The target is a bacterial DUF559 domain-containing protein.

Target sequence: MKLYKFIPYDKELVYRARELRKSETEAERLFWSKILKNKKLIDLKFTRQKPIGNFIVDFYCAKLKLAIEIDGEIHKFQKTRDDERDNLLKQKFGLRILRYKNEDVLNNTKFILDDFIERINKYNPS

Starting binder: MLTLDELREVRREAVNTLQHMKAAGFSPEEVRKSYDGAIEQLKFQGEDSPPELLAEVVAELRAEGEEVLQ

In silico complex, binder last:
């Protein structure tokens, strides 16, 4: 499988991403507003519903090559598909993948913020 | 809502991607298709940003993207 150092754009995937944003969950909105836009992360730039290959990830940071997924209880049912998706994203685009559960984002937001900062610091230790 | 700096980061990633596609031997048609997609991507990511800021950065992407396509 050829690894691309870049992610070509596809207008049709953008149209699909617009539809996904209409169904954005409360956890996704909270993760964006309280975690990704937190002052401690001001030097990092994130986007939402980022098309990558044939997939649309919940959040993306180009600098860290990082995709973030916020999964609900339904995602436990789809675990095998998620593992295959993660492997394709890693193998084709060299992405790091982080997953958090909806309920943890909603109920343990401060812990998730601290965990997220700890994890991304390991990606770019000083 | 993306700030001006965040909109410009989306633009920068798009221009870098177009340049890398060209260097990797993608056809002019393929690079143009990605350019069109990059414009739509920027508009989408910035849809909640102030319209004047978004329009400014879209114009920047158009100018830089056309330069790559030459």
């Amino acid at each position: 499988m050829k690894l691309y150092k870049f992610i070509p754009y596809d207008k049709e995937l953008v149209y699909r991403a617009r539809e996904l944003r209409k169904s954005e969950t409360e956890a996704e909105r909270l993760f964006w507003s309280k975690i990704l836009k937190n002052k401690k992360l001001i030097d990092l730039k994130f986007t939402r519903q980022k098309p990558i290959g044939n997939f649309i990830v919940d959040f993306y940071c180009a600098k860290l090559k990082l995709a973030i997924e916020i999964d609900g209880e339904i995602h436990k049912f789809q675990k095998t598909r998620d593992d295959e998706r993660d492997n394709l994203l890693k193998q084709k685009f060299g992405l790091r993948i982080l997953r958090y559960k909806n309920e943890d984002v909603l109920n343990n937001t401060k812990f998730i913020l601290d965990d997220f900062i700890e994890r991304i610091n390991k990606y770019n230790p000083s | 809502m993306l700030t001006l700096d965040e909109l410009r980061e989306v633009r920068r990633e798009a221009v870098n991607t177009l340049q890398h596609m060209k260097a990797a031997g993608f056809s002019p048609e393929e690079v143009r298709k990605s350019y069109d997609g990059a414009i739509e991507q920027l508009k989408f990511q910035g849809e909640d940003s102030p319209p004047e800021l978004l329009a400014e950065v879209v114009a920047e992407l158009r100018a830089e993207g056309e330069e790559v396509l030459q």

All structures here are predictions, and every binding outcome is computed from them rather than measured.

The first mutant carries A14W in the binder's first helix, and computed binding goes down. Neither it nor the starting design can be placed reliably on the target, so no contact explains the cost of the much larger side chain. The starting design remains the template, the sequence on which changes are made.

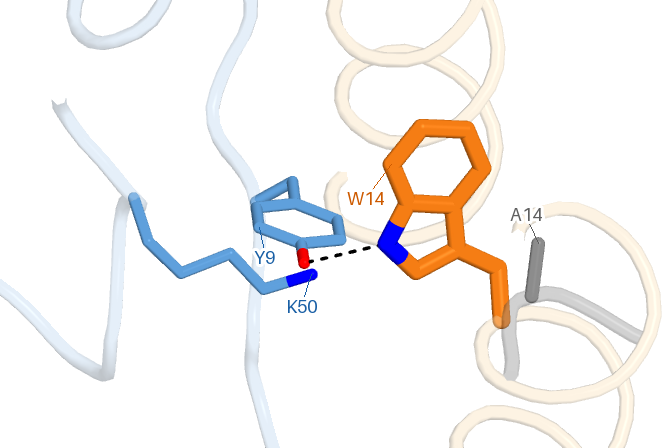
Binder change A14W near target Y9 and K50, with the old side chain gray, the new one orange and target residues blue. Dashes in these pictures mark polar contacts in a single prediction; a bond that most other predictions lack is treated as absent in the text.

T17F, in the same helix, gives a predicted loss. A small polar side chain becomes an aromatic one, but with no dependable binding mode before or after, the cause is unclear.

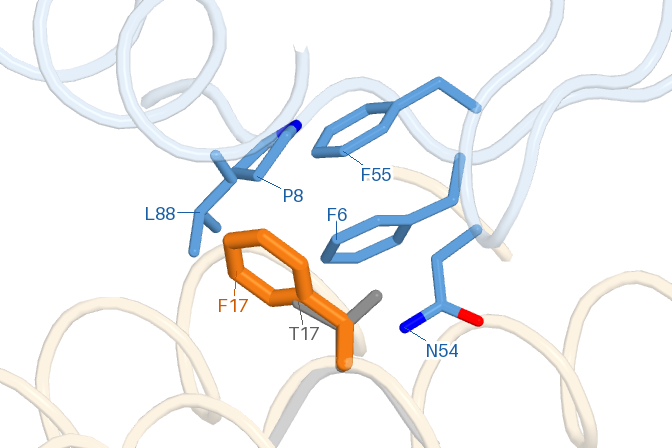
T17F with target F6, P8, N54, F55 and L88, the old binder overlaid on the new pose.

Together, the loop changes L2M and F26A bring a predicted gain. The binder now adopts a credible pose, in which its M2 grazes target F46 and T47 while its A26 makes no consistent contact. These sparse contacts explain little, and neither change can be credited alone. Both enter the template.

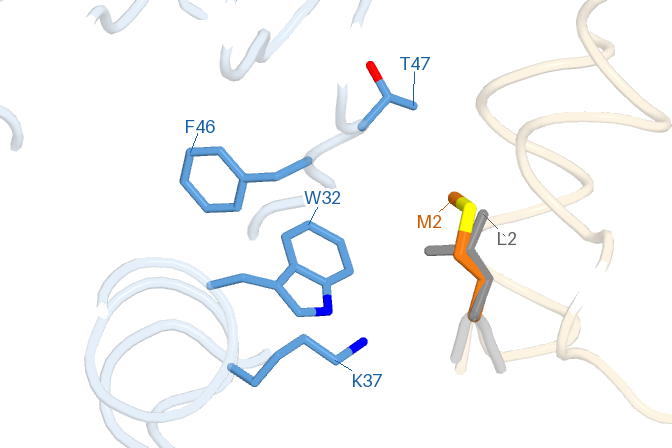
L2M with target W32, K37, F46 and T47.

With M2R and E13K, computed binding goes down sharply. In the template, binder M2 lies lightly against target F46 and T47, and E13 on the first helix forms a salt bridge with target K50 and a hydrogen bond to Y60. The mutant has no reliable pose. A lysine facing K50 plausibly turns attraction into repulsion, though the new arginine may also contribute.

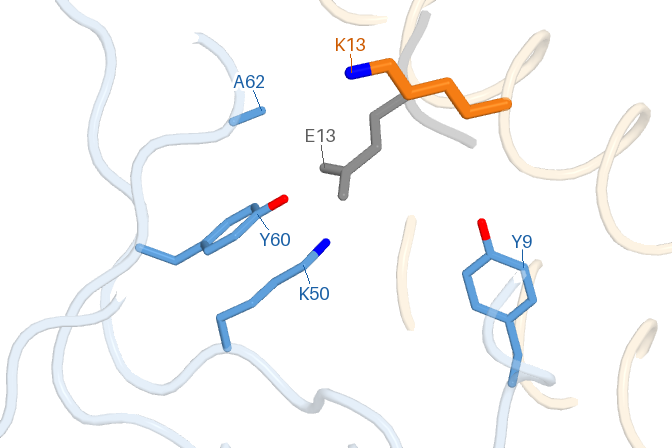
E13K with target Y9, K50, Y60 and A62.

Combining G37T and F44D in the second helix is predicted to be severely damaging. Binder G37 skims target Y9, D10, K11 and V14, while binder F44 rests against V14, A17, R18, R21 and Q49, with a backbone hydrogen bond to R21. The mutant's placement is uncertain. Threonine may crowd a close approach and aspartate cannot replace a broad nonpolar ring, but the two effects cannot be separated.

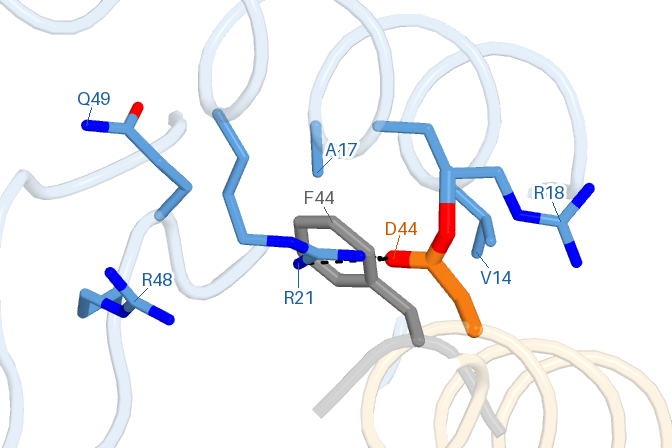
F44D with target V14, A17, R18, R21, R48 and Q49.

F44Y alone produces a predicted loss. Tyrosine keeps the ring and adds only a hydroxyl, yet the binder no longer docks convincingly. The site around target V14, A17 and the long side chains of R18 and R21 may lack room or a hydrogen-bond partner for that polar tip.

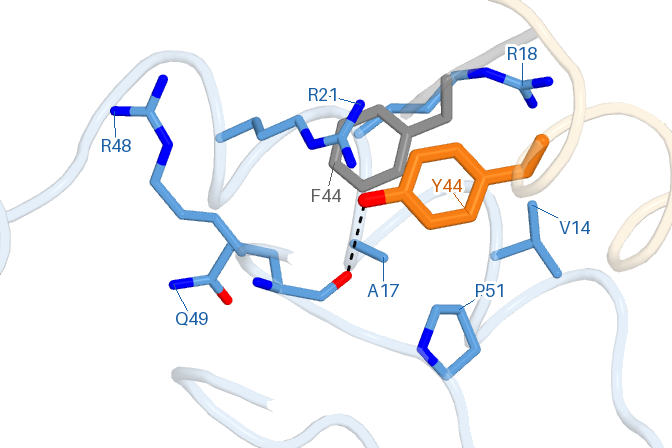
F44Y with target V14, A17, R18, R21, R48, Q49 and P51.

H20G, in the first helix, makes computed binding go up. The histidine lay against target F6, whereas glycine only brushes it, and binder M21 also loses its contact with F6. Reduced contact does not itself explain a gain, although removing the side chain might let the helix settle differently. G20 joins the template.

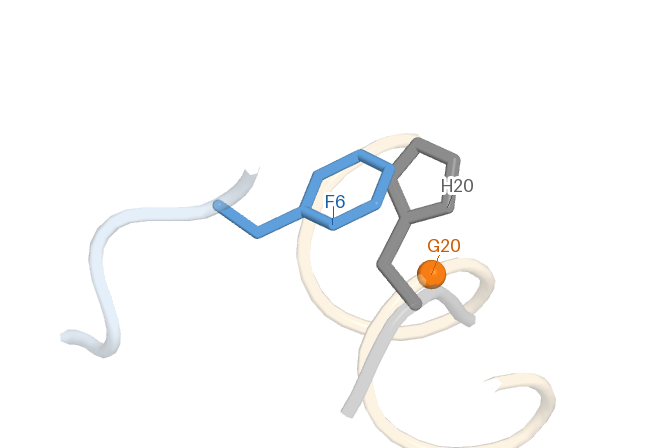
H20G beside target F6.

The mutant with E13R and S34M shows a large predicted loss. Template E13 pairs with target K50 and touches A62, and S34 on the second helix hydrogen-bonds to the backbone of target Y9. No trustworthy pose remains. Arginine could repel K50, and methionine lacks serine's hydroxyl, so either change could be responsible.

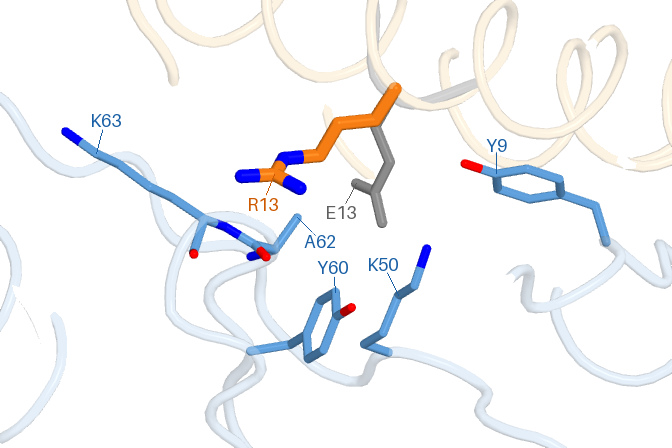
E13R overlaid on the earlier design's pose, with target Y9, K50, Y60, A62 and K63.

E9D, in the first helix, sends computed binding steeply down. Binder E9 lies along target K45, and with aspartate the complex becomes poorly defined. Because the charge is preserved, the likelier causes are aspartate's shorter reach or its weaker tendency to form a helix.

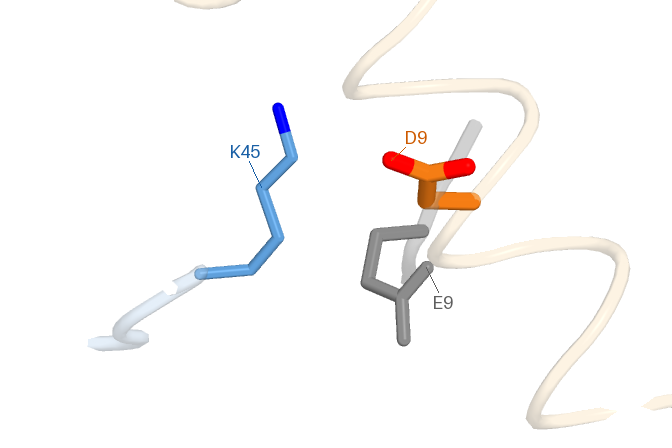
E9D beside target K45.

E13N is predicted to be highly damaging. The glutamate's contacts with target K50 and A62 give way to an unsettled pose. Asparagine is neutral, so repulsion is not needed for a loss here. This template seems to depend on glutamate's charge, length or helix preference, or on some mixture of them.

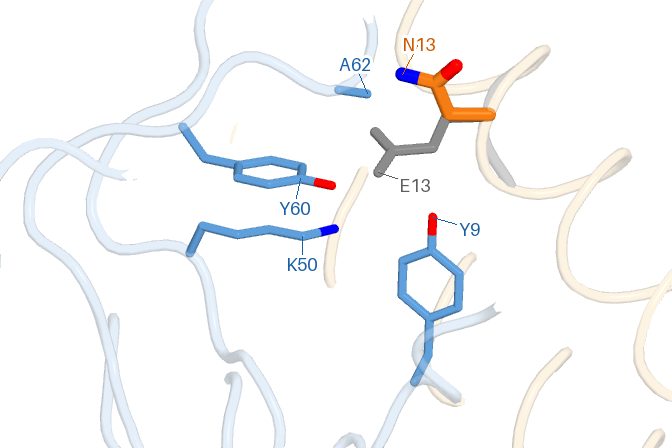
E13N overlaid on the earlier design's pose, with target Y9, K50, Y60 and A62.

For A14H, the result is a large predicted loss. Binder A14 sits against target Y9 and hydrogen-bonds to it through its own backbone, while the histidine mutant finds no clear placement. Taken with the earlier tryptophan, this suggests that a bulky ring does not fit so close to Y9.

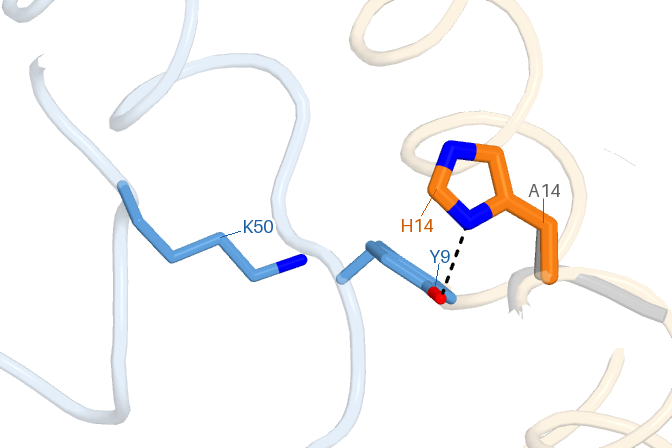
A14H with target Y9 and K50.

When Q41D and F44Q are made together, computed binding goes far down. Both binder positions contact target V14, with Q41 also reaching Y9 and F44 covering the patch around A17 and R18. The mutant cannot be positioned with confidence. Aspartate and glutamine probably cover these largely nonpolar surfaces poorly, though their shares of the loss are unknown.

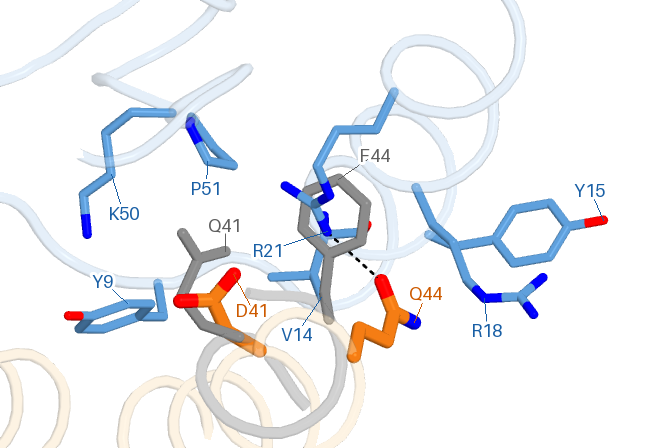
Q41D and F44Q with target Y9, V14, Y15, R18, R21, K50 and P51.

Q45N, in the second helix, is predicted to be damaging. Glutamine lies against target T47 and hydrogen-bonds to the backbone of R48. Asparagine, one carbon shorter, loses that bond and scarcely reaches T47. On the first helix, binder E6 and E13 lose their salt bridges to target K37 and K50, and binder E9 leaves target K45, suggesting that the shorter amide shifts the whole binder.

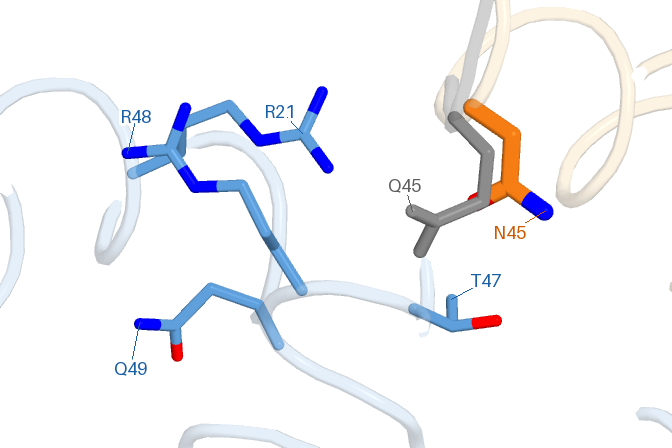
Q45N with target R21, T47, R48 and Q49.

Pairing T17F with M21L leads to a heavy predicted loss. Binder T17 and M21 contact target Y9 and P8 respectively, and the mutant lacks a dependable pose. Phenylalanine may be too bulky beside this target loop, in keeping with the earlier T17F result, but the branched leucine could matter too.

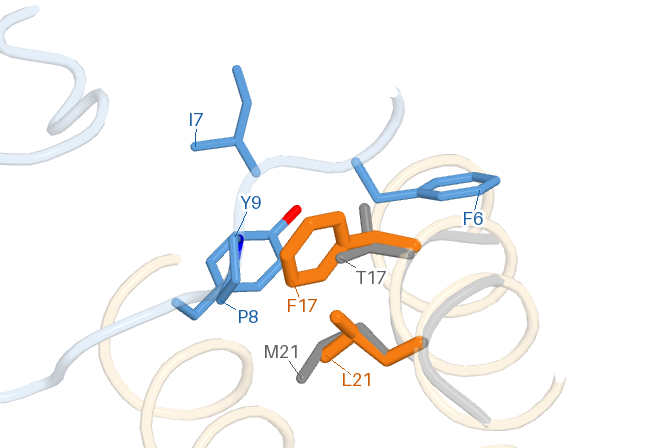
T17F and M21L overlaid on the earlier design's pose, with target F6, I7, P8 and Y9.

Q41F yields a large predicted gain. The ring keeps glutamine's contacts with target Y9 and V14 and extends to T47, K50 and P51. Elsewhere, binder M2 now meets target W32, and binder T17 meets F6. The salt bridge from binder E13 to target K50 disappears, as does the backbone hydrogen bond from binder F44 to target R21, so neither is indispensable. Better filling of a mostly nonpolar site appears to outweigh them, and F41 enters the template.

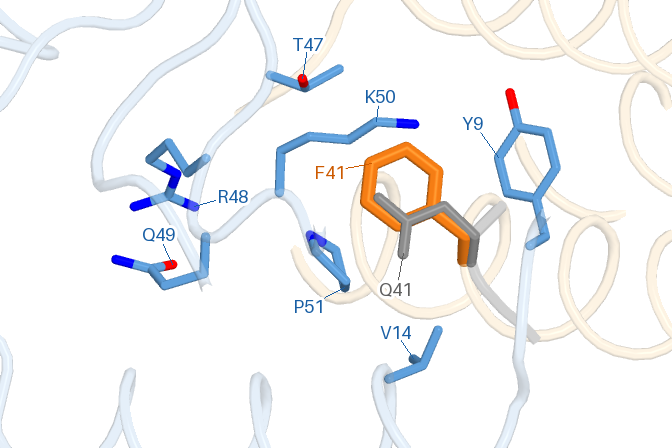
Q41F with target Y9, V14, T47, R48, Q49, K50 and P51.

T3Q, in the binder's opening loop, is predicted to be tolerated, leaving computed binding about level. Neither residue holds a lasting contact with the target. Nearby, binder D5 gains packing and a salt bridge with target K45, to no evident benefit, and the template keeps T3.

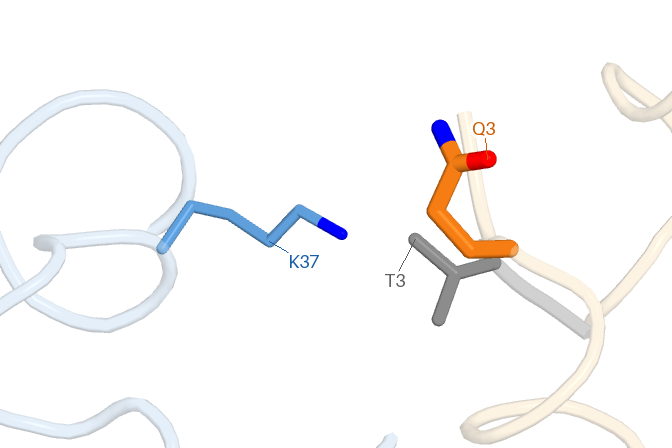
T3Q with target K37.

The best design overall carries L2M, H20G, F26A and Q41F, and shows a large predicted gain over the start, with a confidently modelled interface.

Final binder: MMTLDELREVRREAVNTLQGMKAAGASPEEVRKSYDGAIEFLKFQGEDSPPELLAEVVAELRAEGEEVLQ

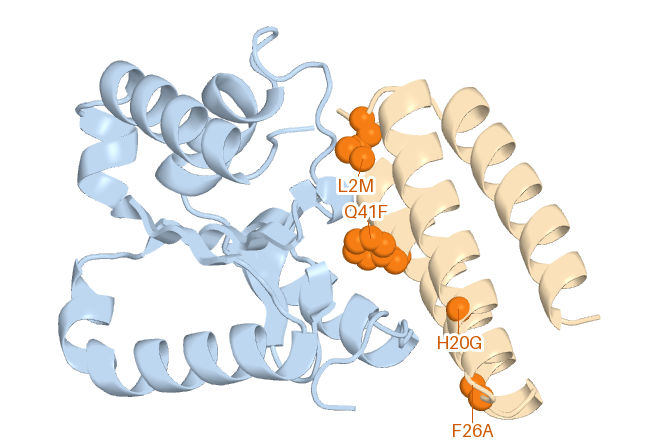
The whole final complex, with the target pale blue, the binder pale orange and side chains that differ from the start as orange spheres.

Against this target, the predictions favor two phenylalanines on the binder's second helix: F41 among target Y9, V14, T47, K50 and P51, and F44 against V14, A17, R18, R21 and Q49. Around them, binder Q45 and S34 hydrogen-bond to the target backbone at R48 and Y9, although S34 was never changed alone. Binder E47 and E6 add salt bridges to target R18 and R21 and to K37 respectively, but their importance is untested.

On the first helix, the predictions favor glutamates at 9 and 13, a small alanine at 14 beside target Y9, threonine over phenylalanine at 17, and glycine over histidine at 20. They argue against positive charge or asparagine at 13, bulky rings at 14, and polar groups at 44, even tyrosine's hydroxyl. Shortening the side chains at 9 or 45 is also best avoided, since computed binding falls even when the functional group stays the same.